Researcher: The target is a protein containing a cation transporter dimerization domain, and the binder is a 70-residue minibinder.

Target sequence: APHKETQERIKQSLNEFPEVNGIHHMHFWSLDGERHVLTAHLELSDNFDVKELIKLKQEVAAKLSSYHLSHTTIEFEFLNENCRDEAE

Starting binder: MSRKEKRRLIEQKWEEFDRQLNSYFDQIEQIKARAARTGDHARADREIRKVEKKMEKAQLQHERELQAIH

Modelled complex:
């Protein structure tokens, strides 16, 4: 079905980011038959600084925009955030 | 809250959200199956839209809960 095929394409696109080590809790569904929603939790491969994370989030958002999603909720999980907390 | 405690709570919230969404997906499949048997697709459409509104509310609440942890 086109819905499931689109979900697999999105998953493949997210896995192409070298910063993404895993995709968890991924849900993709339709609202009112027209709008599509994606929720996912992305496991990162490293501890990126703030600048790198902002760039990654922008790149992920840009990639997802090519699928014409009406709404997304993407949460990023860091392997170790101690260095980032110390910088603050 | 420690970084480790935040990670546990975030994972717990995702697991709760997974269960909640899967329950809604099951409800929609049950509504569709009933409509296939009864032919009452107008009722099924209304019921599905109500479930979809609940899913949207659940997704927004999930976002708020994640934000509150960070």
């Amino acid at each position: 079905a086109p819905h499931k095929e689109t979900q697999e394409r999105i998953k493949q696109s997210l896995n192409e980011f070298p910063e993404v080590n895993g995709i968890h809790h991924m849900h993709f569904w339709s609202l009112d038959g027209e709008r599509h929603v994606l929720t996912a939790h992305l496991e990162l491969s490293d501890n990126f600084d703030v600048k790198e994370l902002i760039k990654l989030k922008q790149e992920v958002a840009a990639k997802l925009s090519s699928y014409h999603l009406s709404h997304t909720t993407i949460e990023f999980e860091f392997l170790n955030e101690n260095c980032r907390d110390e910088a603050e | 809250m420690s970084r480790k405690e935040k990670r546990r709570l975030i994972e717990q919230k995702w697991e709760e959200f997974d269960r909640q969404l899967n329950s809604y997906f099951d409800q929609i499949e049950q509504i569709k199956a009933r409509a296939a048997r009864t032919g009452d697709h107008a009722r099924a459409d209304r019921e599905i839209r109500k479930v979809e509104k609940k899913m949207e509310k659940a997704q927004l609440q999930h976002e708020r809960e994640l934000q509150a942890i960070h």

Where do they meet?

Modeller: Mainly on the target's strands, where Trp29 and Leu31 offer a hydrophobic patch and His27, Thr39, His41, His71, Thr73 and Glu75 a more polar surface, joined by His25 in a loop. Two binder helices lie against this site. All structures and outcomes here are computational estimates, not measurements. Each round edits the best design so far, the parent sequence.

Researcher: The first round makes E11W and E15H in helix 1 and E63D in helix 2. Glu11 hydrogen-bonds to target His25, Glu15 grazes it, and Glu63 rests on target Thr73. Is this a predicted improvement?

Modeller: No, it's a step backward, with no reliable pose. Losing the His25 bond may contribute, but the edits cannot be separated.

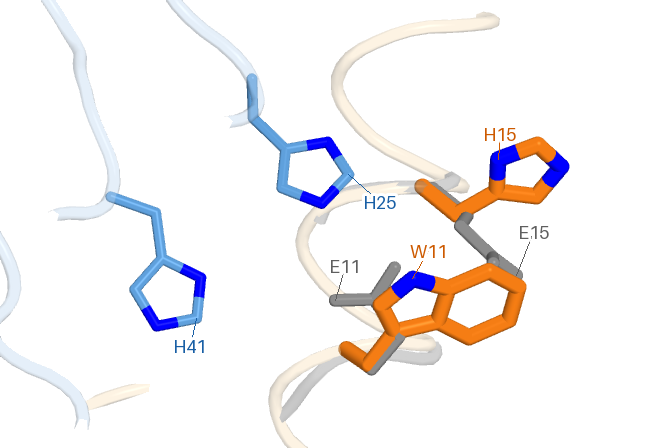
E11W and E15H overlaid on the earlier pose near target His25 and His41, with old side chains gray, new ones orange and target residues blue. Dashes in these pictures mark polar contacts in a single prediction; the text goes by what most predictions agree on, which may be fewer bonds.

Researcher: Next come N22H, E52Q and E56W. Asn22 brushes target His27; in helix 2, both glutamates contact target Leu31, and Glu52 bonds to the Asp32 backbone. Does the modelled variant hold on as well?

Modeller: Yes, just as well, so the parent sequence stays. Gln52 bonds to target Ser30's backbone, and Trp56 covers Trp29, Leu31, Val37 and His71. Binder Leu21 and Gln59 lose contact with Trp29, perhaps cancelling the gain.

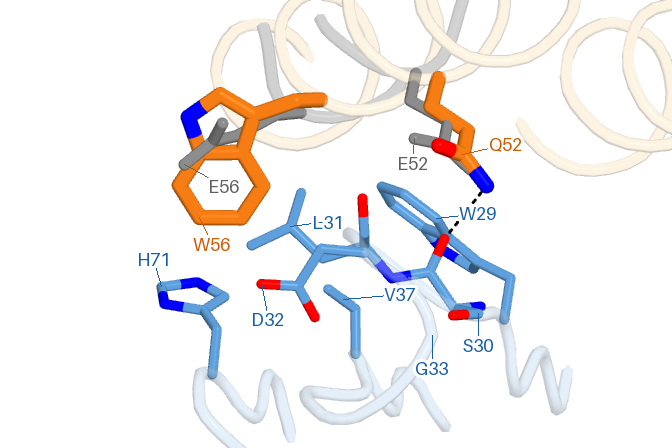
E52Q and E56W with target Trp29, Ser30, Leu31, Asp32, Val37 and His71.

Researcher: Do K53R and Q59L compromise predicted binding? In helix 2, Lys53 has no steady partner, while Gln59 lies against target Trp29 and His71 and hydrogen-bonds to His71 and Thr73.

Modeller: No, the variant matches the parent sequence, which is retained. Leu59 keeps the packing without the hydrogen bonds, suggesting those bonds are dispensable.

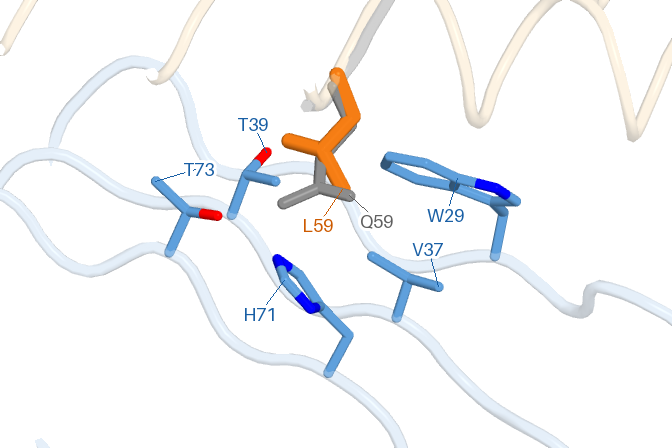
Q59L with target Trp29, His71 and Thr73.

Researcher: F25L changes a helix 1 ring touching target Trp29, and E52D shortens the side chain reaching Leu31 and Asp32. Is tighter binding expected?

Modeller: No, predicted binding is weaker, and the pose is uncertain. Either smaller side chain might fall short of its partners.

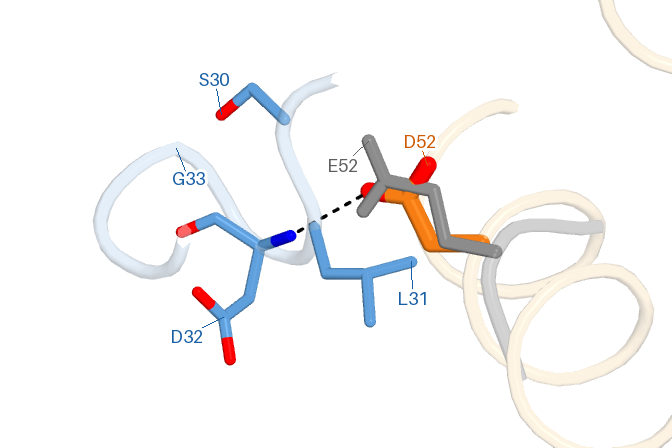
E52D with target Ser30, Leu31, Asp32 and Gly33.

Researcher: Now W14S, A35G and E56M. In helix 1, Trp14 spans target His25, Thr39, Ala40, His41 and Glu75, while Ala35 makes no lasting contact. Glu56 touches target Leu31. Does the prediction improve?

Modeller: Yes, greatly, and this becomes the parent sequence. Ser14 touches His25 and hydrogen-bonds to His41, while Met56 lies against target Trp29, Leu31 and His71. A small hydroxyl plausibly suits the polar surface, and methionine the hydrophobic patch, but no single edit can take the credit.

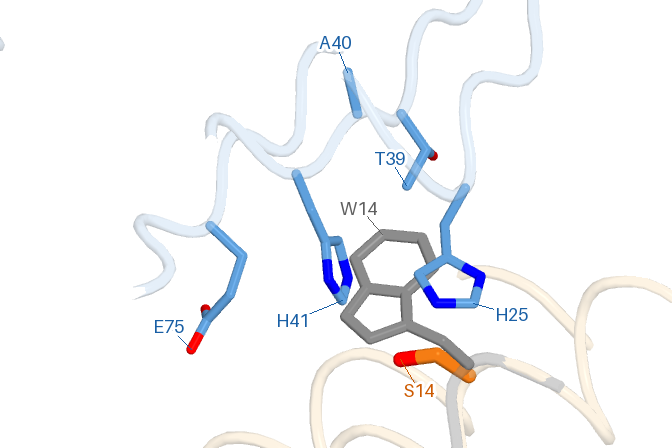
W14S with target His25, Thr39, Ala40, His41 and Glu75.

Researcher: L60A trims a helix 2 leucine that only skims target His71. Is the variant predicted to hold on as well?

Modeller: No, far less well. Ala60 has no stable contact, and binder Arg7 and Phe17 lose target Asn80 and His27, respectively. Leucine may help position the helices, since its slight contact hardly explains the drop.

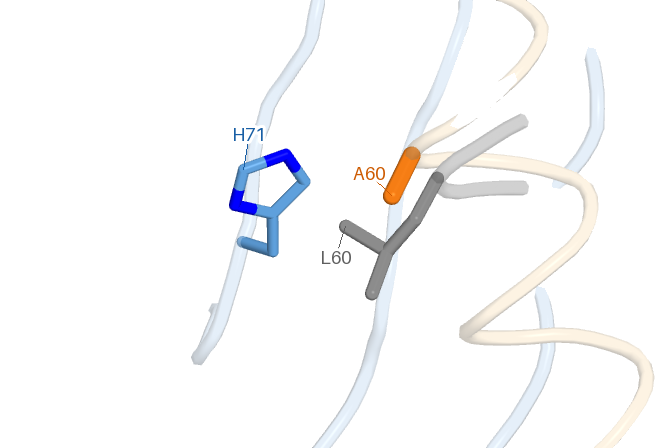
L60A with target His71.

Researcher: Take Q59H with L66K in helix 2. Gln59 now touches target Val37 and bonds to Thr39 and Thr73; Leu66 grazes His41 and Glu75. Does the pair compromise modelled binding?

Modeller: Yes, it does. His59 meets target Trp29 and Lys66 forms a salt bridge with Glu75, but binder Ser14 loses its His41 bond and binder Glu63 sits near the like-charged Glu75. Those costs may outweigh the bridge.

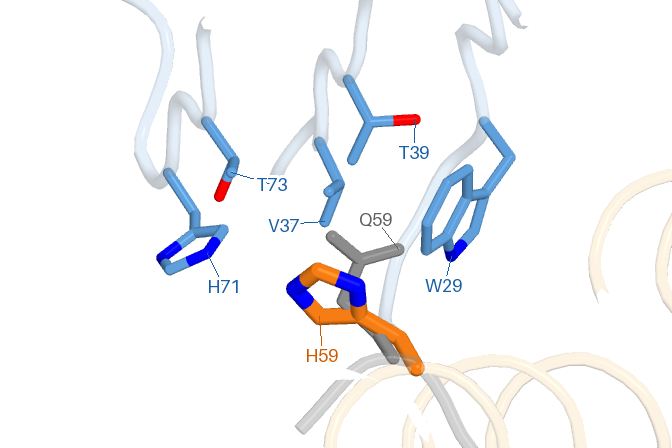
Q59H with target Trp29, Val37, Thr39 and Thr73.

Researcher: Q59T changes that same glutamine, alongside E63N. Glu63 currently contacts and hydrogen-bonds to target His71 and Thr73. Is computed binding tighter?

Modeller: Yes, and both edits are carried forward. Thr59 only brushes the target, Asn63 keeps both bonds, and binder Leu66 settles against target Glu75. A neutral amide may fit better near that acid, though the two edits are not tested apart.

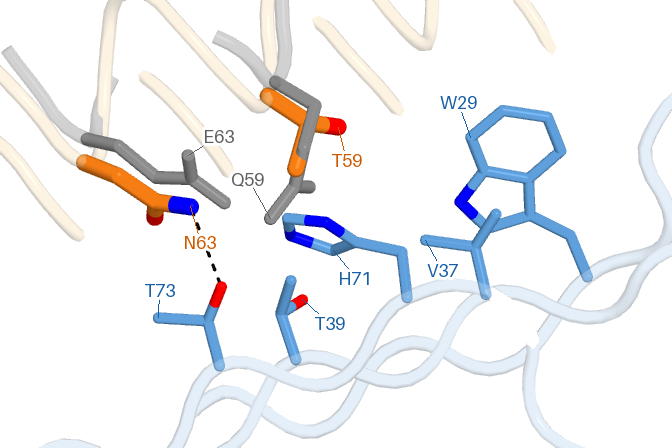
Q59T and E63N with target Trp29, Thr39, His71 and Thr73.

Researcher: Next, S14W with E52D. Ser14 touches target His25 and bonds to His41; Glu52 contacts Trp29, Leu31 and the Asp32 backbone. Is that a predicted improvement?

Modeller: No, it's a large step backward. Trp14 packs broadly but lacks the His41 bond, and Asp52 retains only Leu31. Lost hydrogen bonding at either position could be responsible.

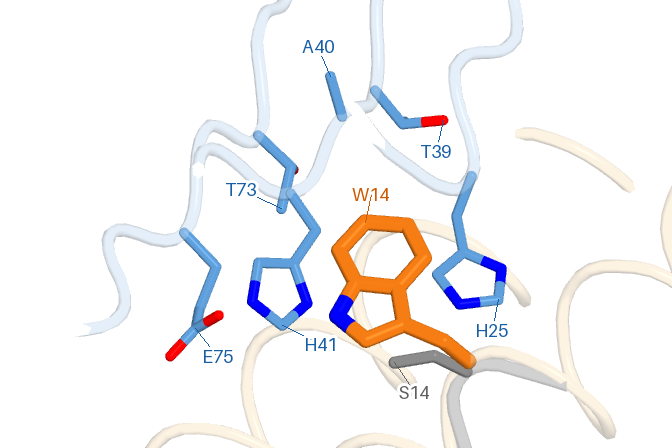
S14W with target His25, Thr39, Ala40 and His41.

Researcher: M55D replaces a helix 2 methionine resting on target Trp29. Does the modelled binder hold on as well?

Modeller: No, much less well, and no dependable pose emerges. A short, charged side chain is probably a poor partner for the indole ring.

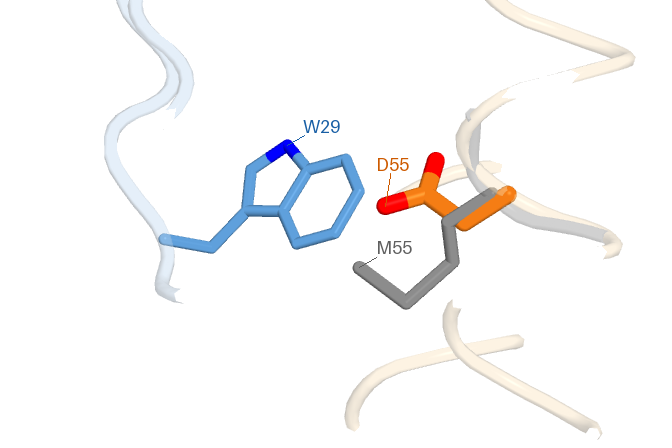
M55D overlaid on the earlier pose beside target Trp29.

Researcher: Consider R3K, M55I and M56F. Arg3, early in helix 1, grazes target Asp85 and Glu86. Both methionines contact target Trp29, and Met56 also meets His71. Is predicted binding compromised?

Modeller: Yes, severely, and the binder cannot be placed with confidence. Stiffer side chains may fit poorly around Trp29, although this round cannot assign blame.

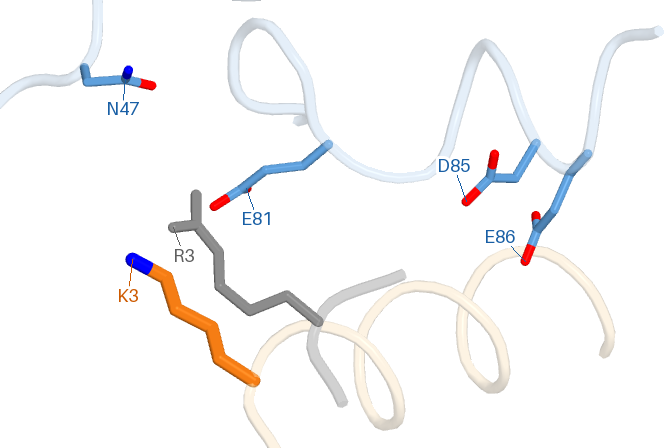
R3K with target Asn47, Glu81, Asp85 and Glu86.

Researcher: I10V and E15N alter helix 1, where Ile10 lightly touches target His41 and Glu75, and Glu15 skims His25. Is tighter binding expected?

Modeller: No, predicted binding is essentially unchanged, and neither edit is kept. Val10 still brushes His41 and Asn15 His25, so both positions seem peripheral.

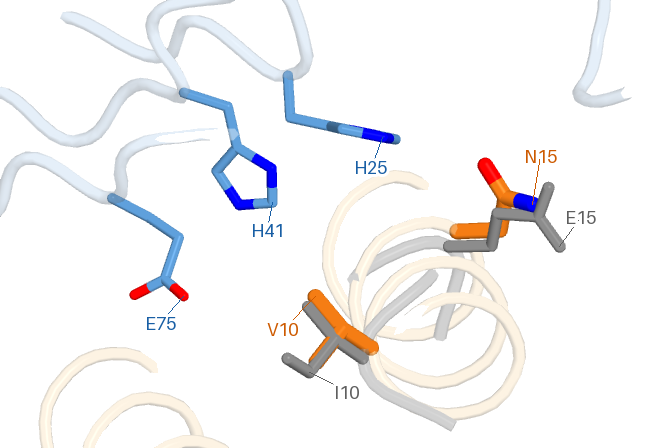
I10V and E15N with target His25, His41 and Glu75.

Researcher: L60F enlarges the leucine at the edge of target His71. Does the prediction improve?

Modeller: No, it's a step backward. Phe60 presses against His71, but binder Asn63 loses its bond there and Phe17 leaves target His27. The ring may shift how the helices sit.

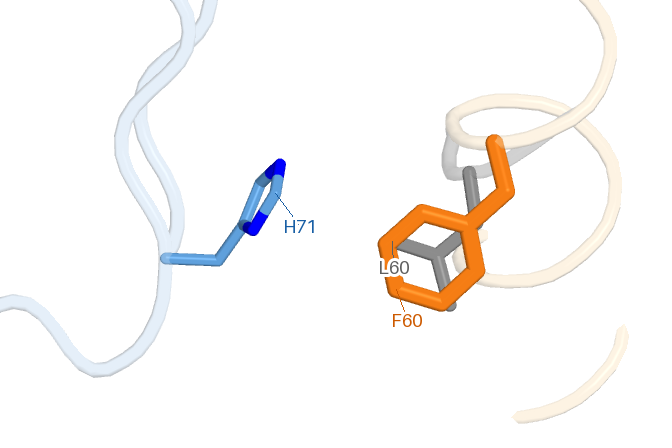
L60F with target His71.

Researcher: Now R3V, L21Y and R49W. Arg3 skims target Asp85 and Glu86, Leu21 in helix 1 rests on His27, and Arg49 in helix 2 grazes Asp32. Is the variant expected to hold on as well?

Modeller: No, far less well. Val3 remains marginal and Trp49 finds no steady partner. Tyr21 reaches target His27 and Trp29, possibly displacing binder Phe25, which loses Trp29. The binder's Asn63 bond to His71 and Leu66 contact with Glu75 also go, leaving several possible causes.

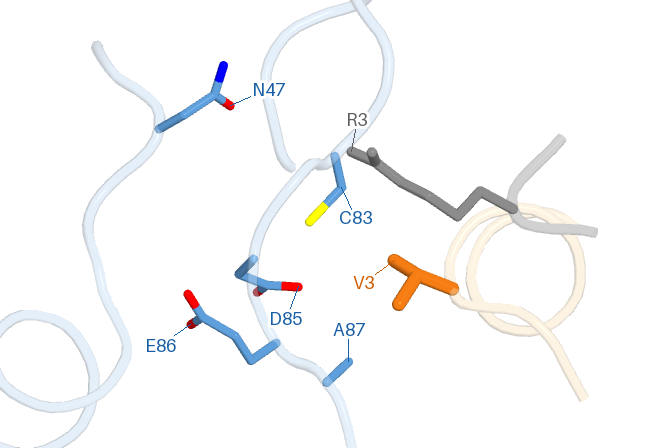
R3V with target Asp85, Glu86 and Ala87.

Researcher: Does M55I alone, replacing the methionine against target Trp29, compromise computed binding?

Modeller: Yes, heavily, with no trustworthy pose. Isoleucine is also hydrophobic, but it is shorter and branches near the backbone. Since aspartate fares badly too, methionine's reach and flexibility probably matter.

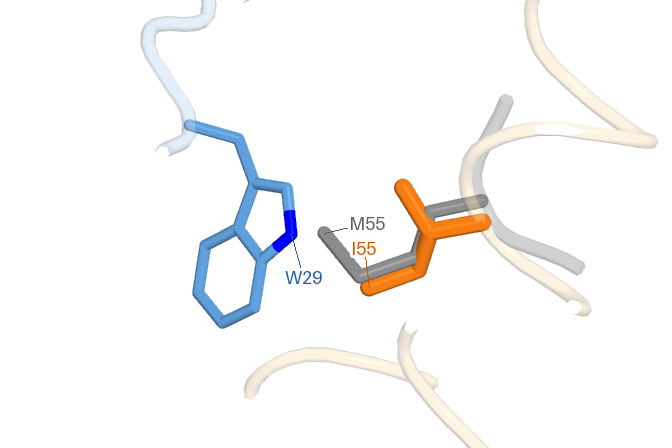
M55I with target Trp29.

Researcher: L60A returns on the current parent sequence, where Leu60 still just brushes target His71. Does it bind more tightly in the prediction?

Modeller: No, modelled binding is weaker. Ala60 loses that contact, and binder Asn63 loses its His71 bond, again suggesting a supporting role for leucine.

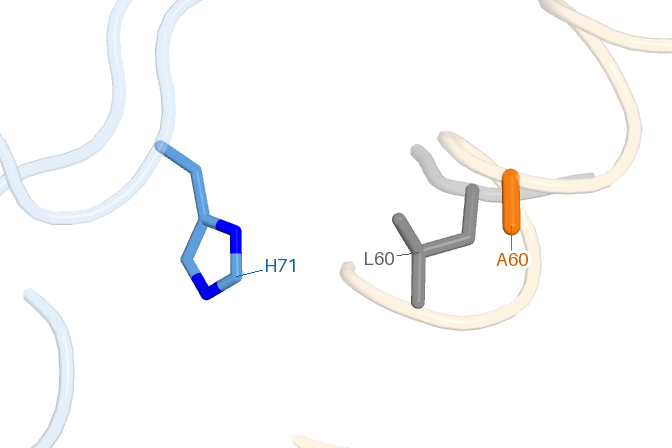
L60A beside target His71.

Researcher: L60S puts a polar residue in place of that leucine by target His71. Is it a predicted improvement?

Modeller: No, it's a step backward. Ser60 makes no lasting contact, binder Phe17 leaves target His27, and the Asn63 bond to His71 disappears. Smaller, larger and polar replacements all fall short, so leucine's shape likely matters.

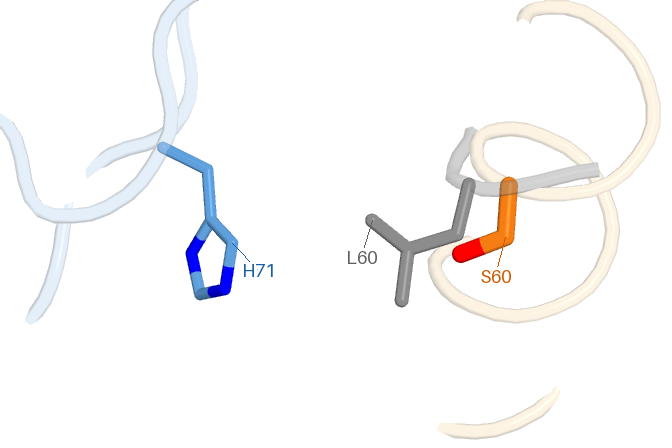
L60S with target His71.

Researcher: R7F replaces a helix 1 arginine that grazes target Phe78 and Asn80. Does the modelled variant hold on as well?

Modeller: Yes, and even better, so it becomes the parent sequence. Phe7 lies against Arg84 in a target helix. The ring may gain by packing along that arginine while removing a nearby positive charge.

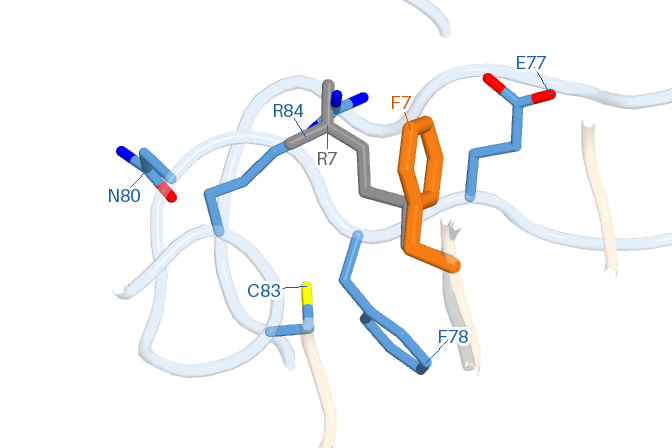
R7F with target Phe78, Asn80 and Arg84.

Researcher: Take S14K with L66F. Ser14 touches target His25 and bonds to His41, while Leu66 now only skims His41 and Glu75. Is predicted binding compromised?

Modeller: Yes, badly, and the pose is unresolved. Lysine may be too long to replace serine's bond, or phenylalanine may crowd the same area.

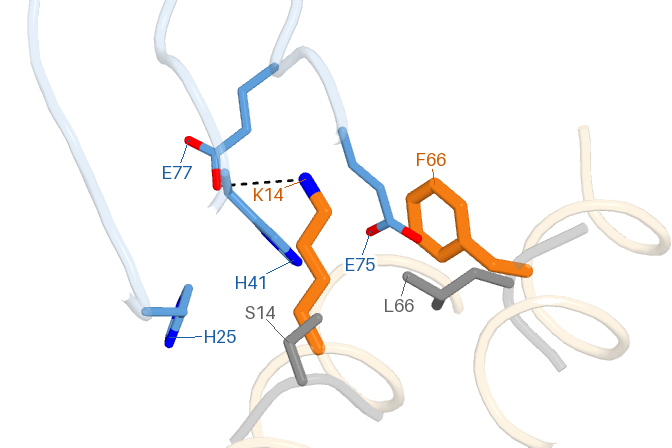
S14K and L66F with target His25, His41, Glu75 and Glu77.

Researcher: Which design comes out best overall?

Modeller: The one carrying R7F, W14S, A35G, E56M, Q59T and E63N. It is predicted to bind far better than the start, with a confidently modelled interface.

Final binder: MSRKEKFRLIEQKSEEFDRQLNSYFDQIEQIKARGARTGDHARADREIRKVEKKMMKATLQHNRELQAIH

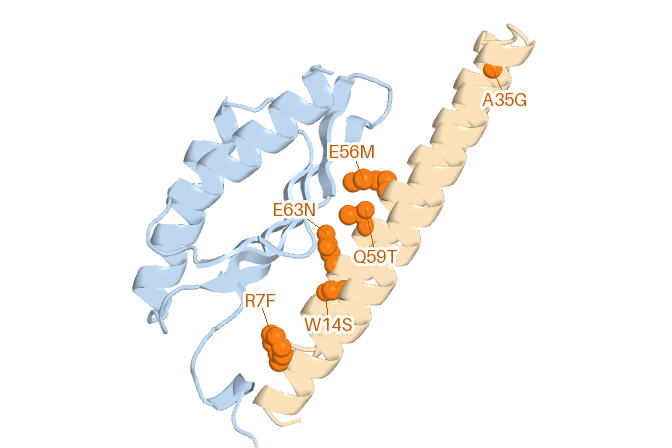
The final complex, with the target pale blue, the binder pale orange and side chains that differ from the start as orange spheres.

Researcher: What does this target want from a binder?

Modeller: The predictions favor hydrophobic packing around target Trp29, supplied by binder Phe25, Met55 and Met56, with the clearest evidence for flexible Met55. Binder Glu52 has the length to reach both this patch and the target's Asp32 backbone. Binder Phe17 and Leu21 cover target His27, and an aromatic ring at position 7 suits target Arg84.

On the polar surface, they favor hydrogen-bonding partners: binder Glu11 and Asp18 for target His25, Asp18 also for His27, small Ser14 for His41, neutral Asn63 for Thr73, and His70 for Glu75. The preferences at positions 14, 52, 56, 59 and 63 rest on combined edits, so they are less certain.

They argue against aspartate or isoleucine at 55 and, more tentatively, bulk at 14 or a shorter acid at 52. They also favor keeping Leu60, however little of the target it touches.